The target is an HPF/RaiA family ribosome-associated protein from Lysobacter.

Target sequence: MRIEINHDKNIQFDESVERHVRQTLDNTLARFADQVTRVEVHLHDKNAERRGANDRQCLLEAKVEGRPPLAVSDDADSIGAAITGAAKKLQRRLDTDLGRLH

Starting nanobody, numbered sequentially along the chain: QVQLVESGGGLVQAGGSLRLSCAASGSTSNAYKMGWYRQAPGKQRELVAAITLSGSTNYADSVKGRFTISRDNAKNTVYLQMNSLKPGDTAVYYCNLRTMEDDWAQDYWGQGTQVTVSS

Backbone model:
Amino acid sequence: MRIEINHDKNIQFDESVERHVRQTLDNTLARFADQVTRVEVHLHDKNAERRGANDRQCLLEAKVEGRPPLAVSDDADSIGAAITGAAKKLQRRLDTDLGRLH
Amino acid sequence: QVQLVESGGGLVQAGGSLRLSCAASGSTSNAYKMGWYRQAPGKQRELVAAITLSGSTNYADSVKGRFTISRDNAKNTVYLQMNSLKPGDTAVYYCNLRTMEDDWAQDYWGQGTQVTVSS
Repeated sequence: MRIEINHDKNIQFDESVERHVRQTLDNTLARFADQVTRVEVHLHDKNAERRGANDRQCLLEAKVEGRPPLAVSDDADSIGAAITGAAKKLQRRLDTDLGRLH
Repeated sequence: QVQLVESGGGLVQAGGSLRLSCAASGSTSNAYKMGWYRQAPGKQRELVAAITLSGSTNYADSVKGRFTISRDNAKNTVYLQMNSLKPGDTAVYYCNLRTMEDDWAQDYWGQGTQVTVSS
């Protein structure tokens, strides 16, 4: 499963944060690793729009072999929480879509 | 409801330059990526360049170093500066906007603008 990460310039993104993102997605999507070929991560600071509360967004686009791509997002107070929430939403959607087809 | 209006296509000699523009209007609040695709006769539509809300860019290998994508967030407009054009760049160029709708990636396409590069 290939992971590409895009983030706003004002988001502090270092090697530790990148490792956390990759580990979270690998762990959460492990049972779909043969079907999900690529995940695009979009990390957003919504500070100007939200005035502080839940002002971090993670959007995940998932390319699933032989199917249209999924796109989900979650807003949270931190990048870590936003990633975790978005990954869980994606996992639930994959369970529904791929579970029915097996 | 999204409308994409492309401009800037035309005929140009090899080695020349063109600048494509695409203005997006309508319900664009869920958009997270814009870009340019192209399709030559008998070929599949292929990615040329994409740009995210954060300004991160992605280019096809065949255009790296020659093409530059940029975005004006205030105008919801994306540009493609095409330099050092080659006959192999001849195609219909399509503007693309990608949004998140009901947990799906939704693509919106412009009408296409013809770029023809003469040798």

All structures and outcomes here are computed predictions, untested at the bench.

What do the nanobody swaps Tyr32→Phe, Ser54→Gly and Ser56→His do? Tyr32 in CDR1 lies against the target's His42, Leu59 and Ala71 and hydrogen-bonds to its Glu61. In CDR2, Ser54 touches target His7 and Ser56 grazes target Asn6.

Result: The mutant ranks far worse, with no reliable pose. Losing the tyrosine hydroxyl may contribute, but the swaps cannot be separated.

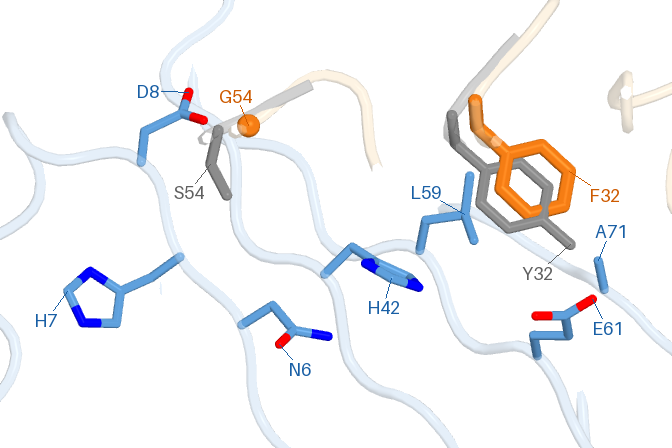
Tyr32→Phe and Ser54→Gly near target His7, His42 and Glu61, with old side chains gray, new ones orange and target residues blue. Here and below, any dashes link polar atoms that lie close in one sampled model; the description keeps to bonds found in a majority of the models.

How does Lys33→Asp fare? This CDR1 lysine forms salt bridges with the target's Glu40 and Glu61.

Result: Predicted binding is sharply reduced, and no convincing pose emerges. Both glutamates probably repel the aspartate.

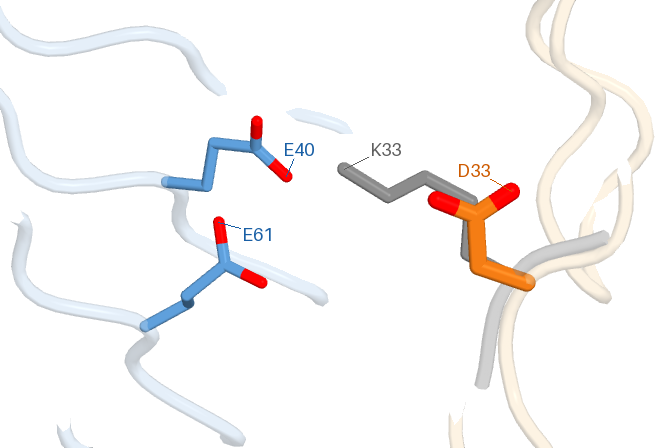
Lys33→Asp laid onto the earlier pose, beside target Glu40 and Glu61.

What about Leu53→Thr, Ser56→Asn and Ala105→Thr? Leu53 rests on target His44, Ser56 grazes target Asn6, and Ala105 in CDR3 shares a backbone hydrogen bond with target Pro69.

Result: The modelled interface deteriorates. Asn56 hydrogen-bonds to Asn6, but the His44 contact disappears, as do CDR3's backbone bonds to target Pro69 and Ala71. Those losses likely outweigh the gain.

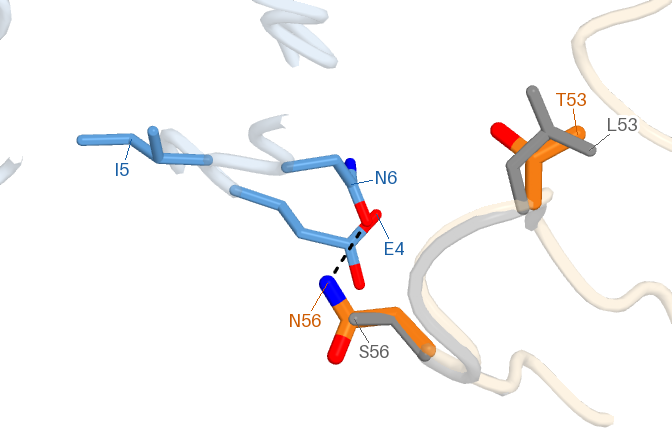
Ser56→Asn and Leu53→Thr near target Glu4 and Asn6, with the old binder laid onto the new pose.

What comes of Thr52→Lys, Thr99→Ala and Trp104→Tyr? Thr52 touches target His42, Thr99 has no lasting contact, and Trp104 covers the target's Pro68, Leu70 and Arg93.

Result: This mutant comes out ahead in the prediction and becomes the current lead. Lys52 adds a salt bridge to target Glu4 and a hydrogen bond to target Asn6. Tyr104 keeps Leu70 and hydrogen-bonds to Asp97 on a target helix. Either set of polar contacts could explain the gain.

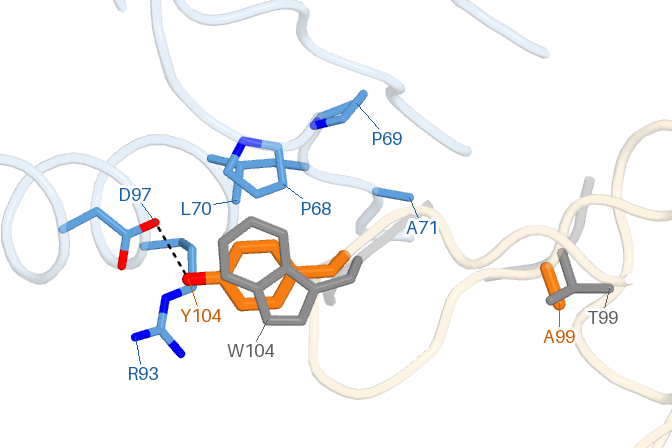
Trp104→Tyr and Thr99→Ala, with target Leu70, Arg93 and Asp97.

How does Leu53→Tyr play out? The leucine sits against target His44.

Result: Predicted binding is improved, and Tyr53 joins the current lead. It makes no persistent target contact, and Lys52 loses its hydrogen bond to target Asn6, so the contacts leave this gain unexplained.

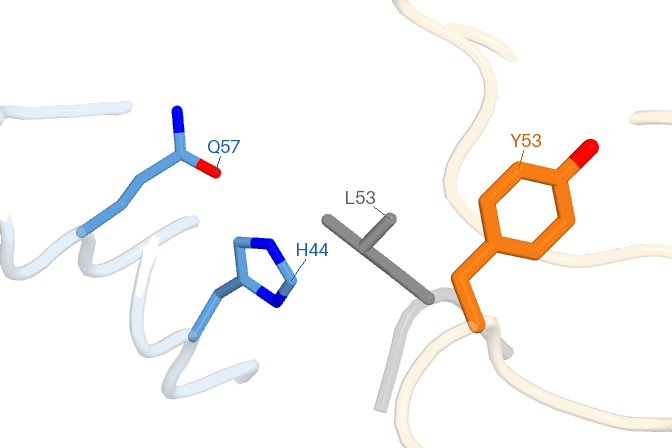
Leu53→Tyr near target His44 and Gln57.

What does Ala105→Pro do? The alanine touches target Pro69 and bonds to its backbone.

Result: The swap is predicted to be strongly deleterious, leaving no trustworthy pose. Proline lacks an amide hydrogen and restricts the backbone, which probably breaks this pairing.

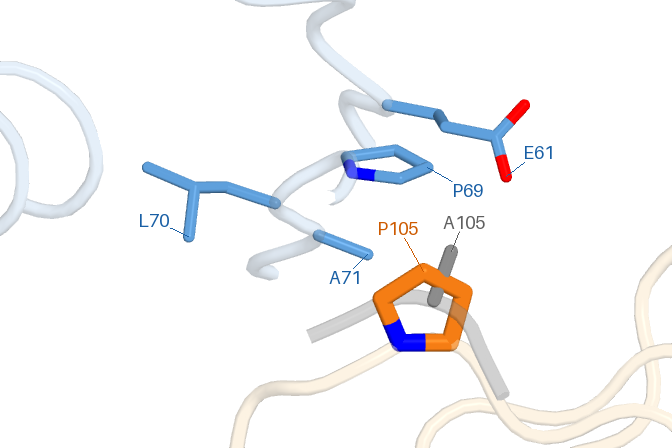
Ala105→Pro beside target Pro69, Leu70 and Ala71.

Where do Tyr32→Gln, Ser56→Asp and Tyr104→Leu take the design? The tyrosines hydrogen-bond to target Glu61 and Asp97 respectively, while Ser56 touches target Asn6.

Result: It falls far behind in the prediction, with its placement uncertain. Removing two aromatic contacts is a plausible cause, though the added acid could also matter.

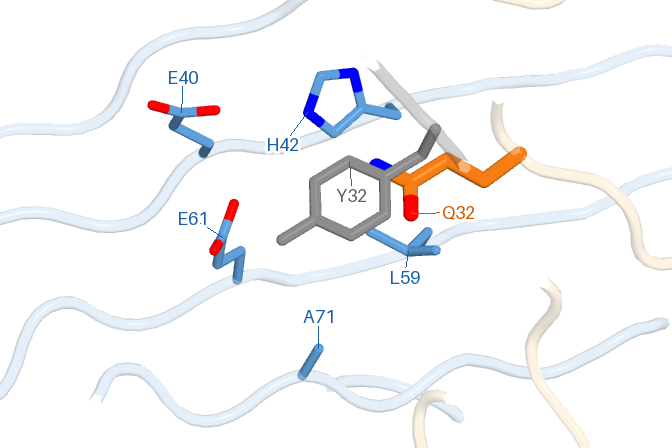
Tyr32→Gln among target His42, Leu59 and Glu61.

What happens with Met100→Ala, Glu101→Arg and Gln106→Tyr in CDR3? Met100 spans the target's strand residues Leu59, Ala71, Val72 and Ser73. The other two have no stable contacts.

Result: The modelled interface improves, and all three swaps enter the current lead. Ala100 touches only Ala71, while Arg101 and Tyr106 find no steady partner. The nanobody's Asn30 gains hydrogen bonds to target Gln57 and Ser73, although Lys33 loses its bridge to target Glu61. A smaller residue at 100 may let CDR1 settle in, but no swap is isolated.

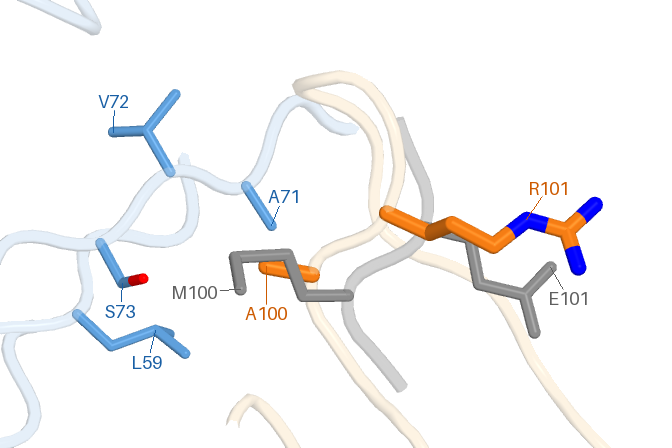
Met100→Ala and Glu101→Arg, with target Leu59, Ala71 and Ser73.

How do Tyr53→His, Ser54→Thr and Arg98→Asn compare? Tyr53 brushes target Asp8, Ser54 touches target Asn6 and His7, and Arg98 forms a salt bridge with target Glu61.

Result: Predicted binding is greatly reduced. His53 and Thr54 both reach target His42 and His44, but the salt bridge and the nanobody's Asn30 hydrogen bonds vanish. Extra CDR2 packing apparently cannot replace them.

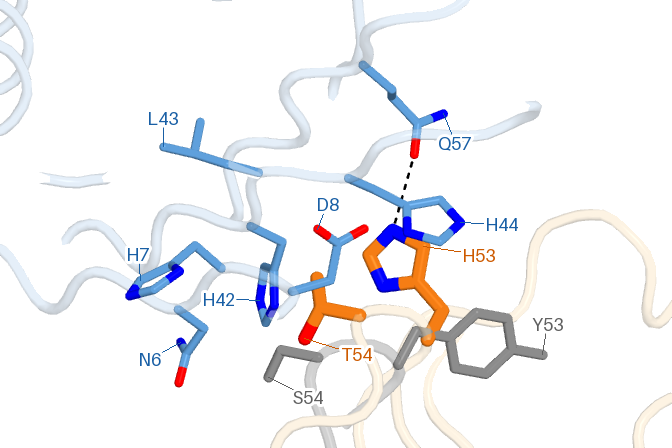
Ser54→Thr and Tyr53→His near target His7, His42 and His44.

What follows from Tyr32→Ile, Arg98→Gln and Asp103→Glu? Tyr32 and Arg98 both engage target Glu61, while Asp103 pairs with target Arg93 and the backbone of target Ala71.

Result: The mutant ranks much worse. Glu103 preserves the aspartate's contacts, but Ile32 touches only target His42 and Gln98 scarcely reaches Glu61. The lost grip on Glu61 is the likely cost.

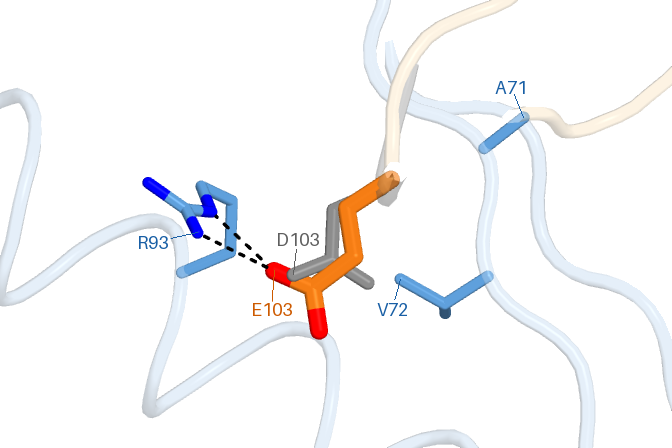
Asp103→Glu beside target Ala71, Val72 and Arg93.

What about Lys52→Arg, Tyr104→Met and Ala105→Ser? Lys52 pairs with target Glu4, Tyr104 contacts target Leu70, Ala71 and Asp97, and Ala105 bonds to target Pro69.

Result: The combination is predicted to be highly deleterious. Without a dependable pose, the contacts cannot say why.

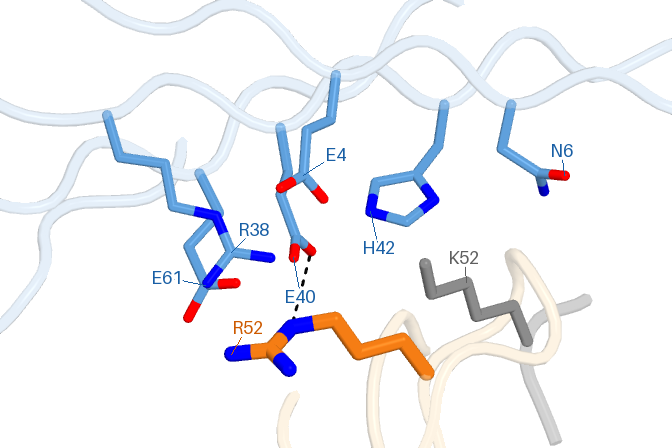
Lys52→Arg near target Glu4, Glu40 and His42.

And if Lys52→Arg comes with Ser54→Gly and Ala100→Gly? Lys52 meets target Glu4 and His42, Ser54 meets target Asn6 and His7, and Ala100 touches target Ala71.

Result: The modelled interface deteriorates badly. Arg52 bridges target Glu4 and Glu40 but approaches the target's positive Arg38, and both glycines make only glancing contact. Charge repulsion, thinner packing and floppier loops could all contribute.

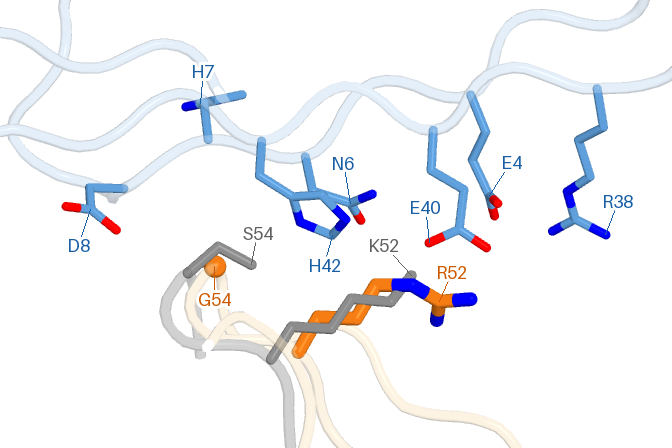
Lys52→Arg and Ser54→Gly, with target Glu4, His7, Arg38 and Glu40.

What does Tyr32→Pro do alone? The ring lies on the target's His42, Leu59 and Glu61, with a hydrogen bond to Glu61.

Result: It comes out far behind in the prediction. Pro32 still touches His42 and Leu59 but loses Glu61. Like every replacement tried here, it lacks the phenolic hydroxyl, which suggests that group matters, though proline may also distort CDR1.

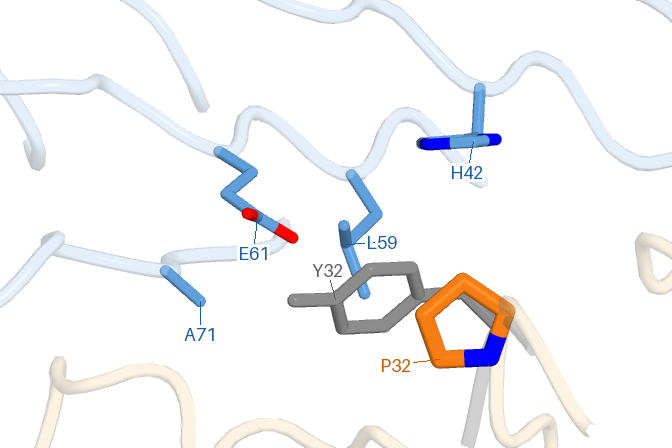
Tyr32→Pro among target His42, Leu59 and Glu61.

How do Lys52→Tyr, Tyr53→Asn and Tyr104→His fare? Lys52 pairs with target Glu4, Tyr53 skims target Asp8, and Tyr104 engages target Leu70, Ala71 and Asp97.

Result: Predicted binding is much reduced, and the pose shifts. Tyr52 hydrogen-bonds to target Glu40 and His42, Asn53 grazes target His44, and His104 keeps only Leu70. Losing the Glu4 and Asp97 links may let the nanobody slide.

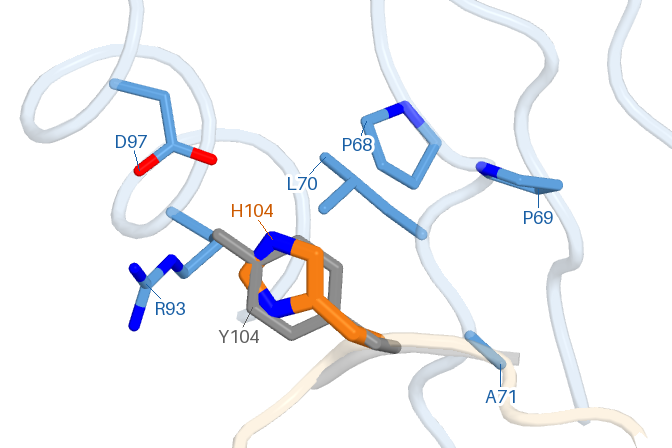
Tyr104→His near target Leu70, Ala71 and Asp97.

What is the effect of Ser54→Gly, Asp103→Asn and Tyr104→Gly? Ser54 touches target Asn6 and His7, Asp103 bridges to target Arg93, and Tyr104's side chain reaches target Leu70 and Asp97.

Result: The mutant ranks worse. The salt bridge and the tyrosine's side-chain contacts go, as does Ala105's bond to target Pro69. Asn103 and Gly104 keep their backbone bonds to target Ala71, perhaps limiting the damage.

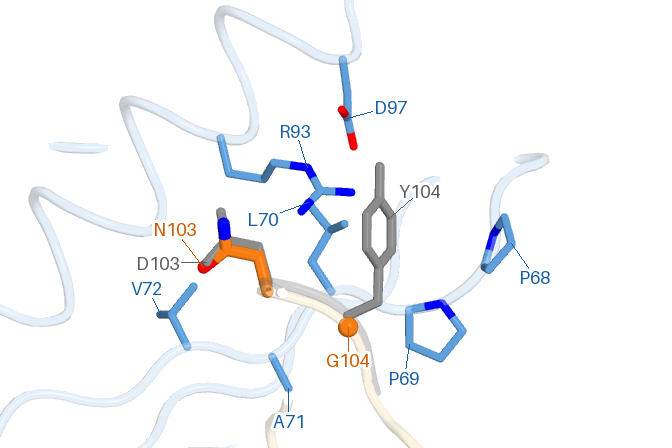
Asp103→Asn and Tyr104→Gly, with target Ala71, Arg93 and Asp97.

What do Asp103→Val, Tyr104→Leu and Ala105→Ile bring? This CDR3 stretch pairs backbone to backbone with target Ala71 and Pro69.

Result: The set is predicted to be severely deleterious, and no credible pose remains. These hydrophobic side chains cannot make the polar links to target Arg93 and Asp97, and bulk at 105 may obstruct the pairing.

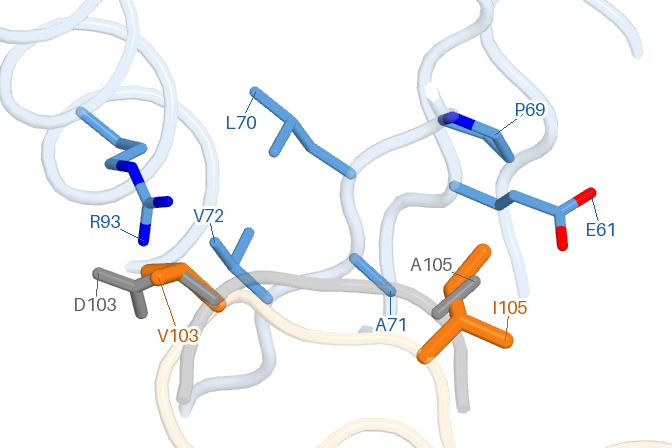
Asp103→Val and Ala105→Ile beside target Pro69, Ala71 and Arg93.

How about Ser29→Asn, Asp103→Asn and Ala105→Ile? Ser29 has a backbone hydrogen bond with target Lys46, Asp103 holds target Ala71 and Arg93, and Ala105 pairs with target Pro69.

Result: The modelled interface deteriorates steeply. Asn29 loses its contact, and Asn103 has only a backbone hydrogen bond with Arg93. Ile105 touches target Pro69, Leu70 and Ala71 without the backbone bond, again suggesting that a larger side chain pries the chains apart.

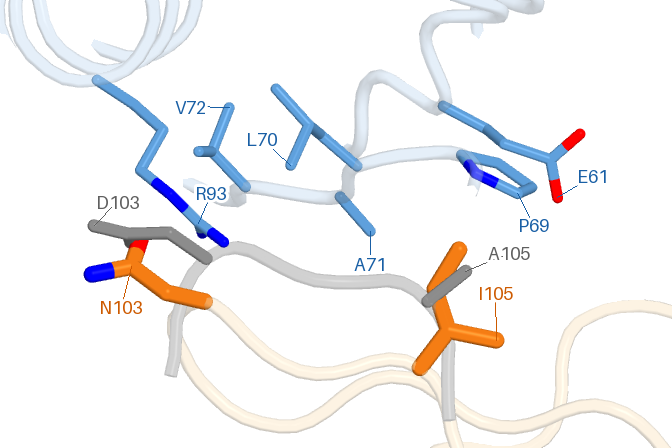
Asp103→Asn and Ala105→Ile near target Pro69, Ala71 and Arg93.

The best design overall carries Thr52→Lys, Leu53→Tyr, Thr99→Ala, Met100→Ala, Glu101→Arg, Trp104→Tyr and Gln106→Tyr. It ranks far better than the starting nanobody, with a confidently predicted interface.

Final sequence: QVQLVESGGGLVQAGGSLRLSCAASGSTSNAYKMGWYRQAPGKQRELVAAIKYSGSTNYADSVKGRFTISRDNAKNTVYLQMNSLKPGDTAVYYCNLRAARDDYAYDYWGQGTQVTVSS

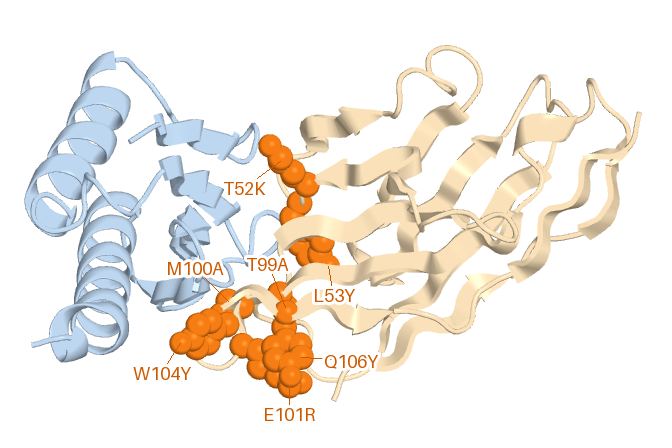
The final complex, with the target pale blue, the nanobody pale orange and the changed side chains as orange spheres.

The predictions favor a binder whose residues 103 to 105 pair with the target's backbone at Pro69 and Ala71. That stretch appears best served by an acid at 103 for target Arg93, tyrosine at 104 for target Leu70 and Asp97, and a small alanine at 105. On the target's sheet, they favor meeting Glu61 with the binder's Tyr32 and Arg98, and Glu4 with its Lys52. The binder's Ser29, Asn30, Ser54 and Ala100 add compact supporting contacts, while Tyr53 is favored for reasons the contacts do not reveal.

Single swaps argue against aspartate at binder position 33 and proline at 32 or 105. Combined swaps argue, less directly, against glycine at 54 or 100, branched side chains at 105, and giving up salt bridges or backbone hydrogen bonds for extra packing.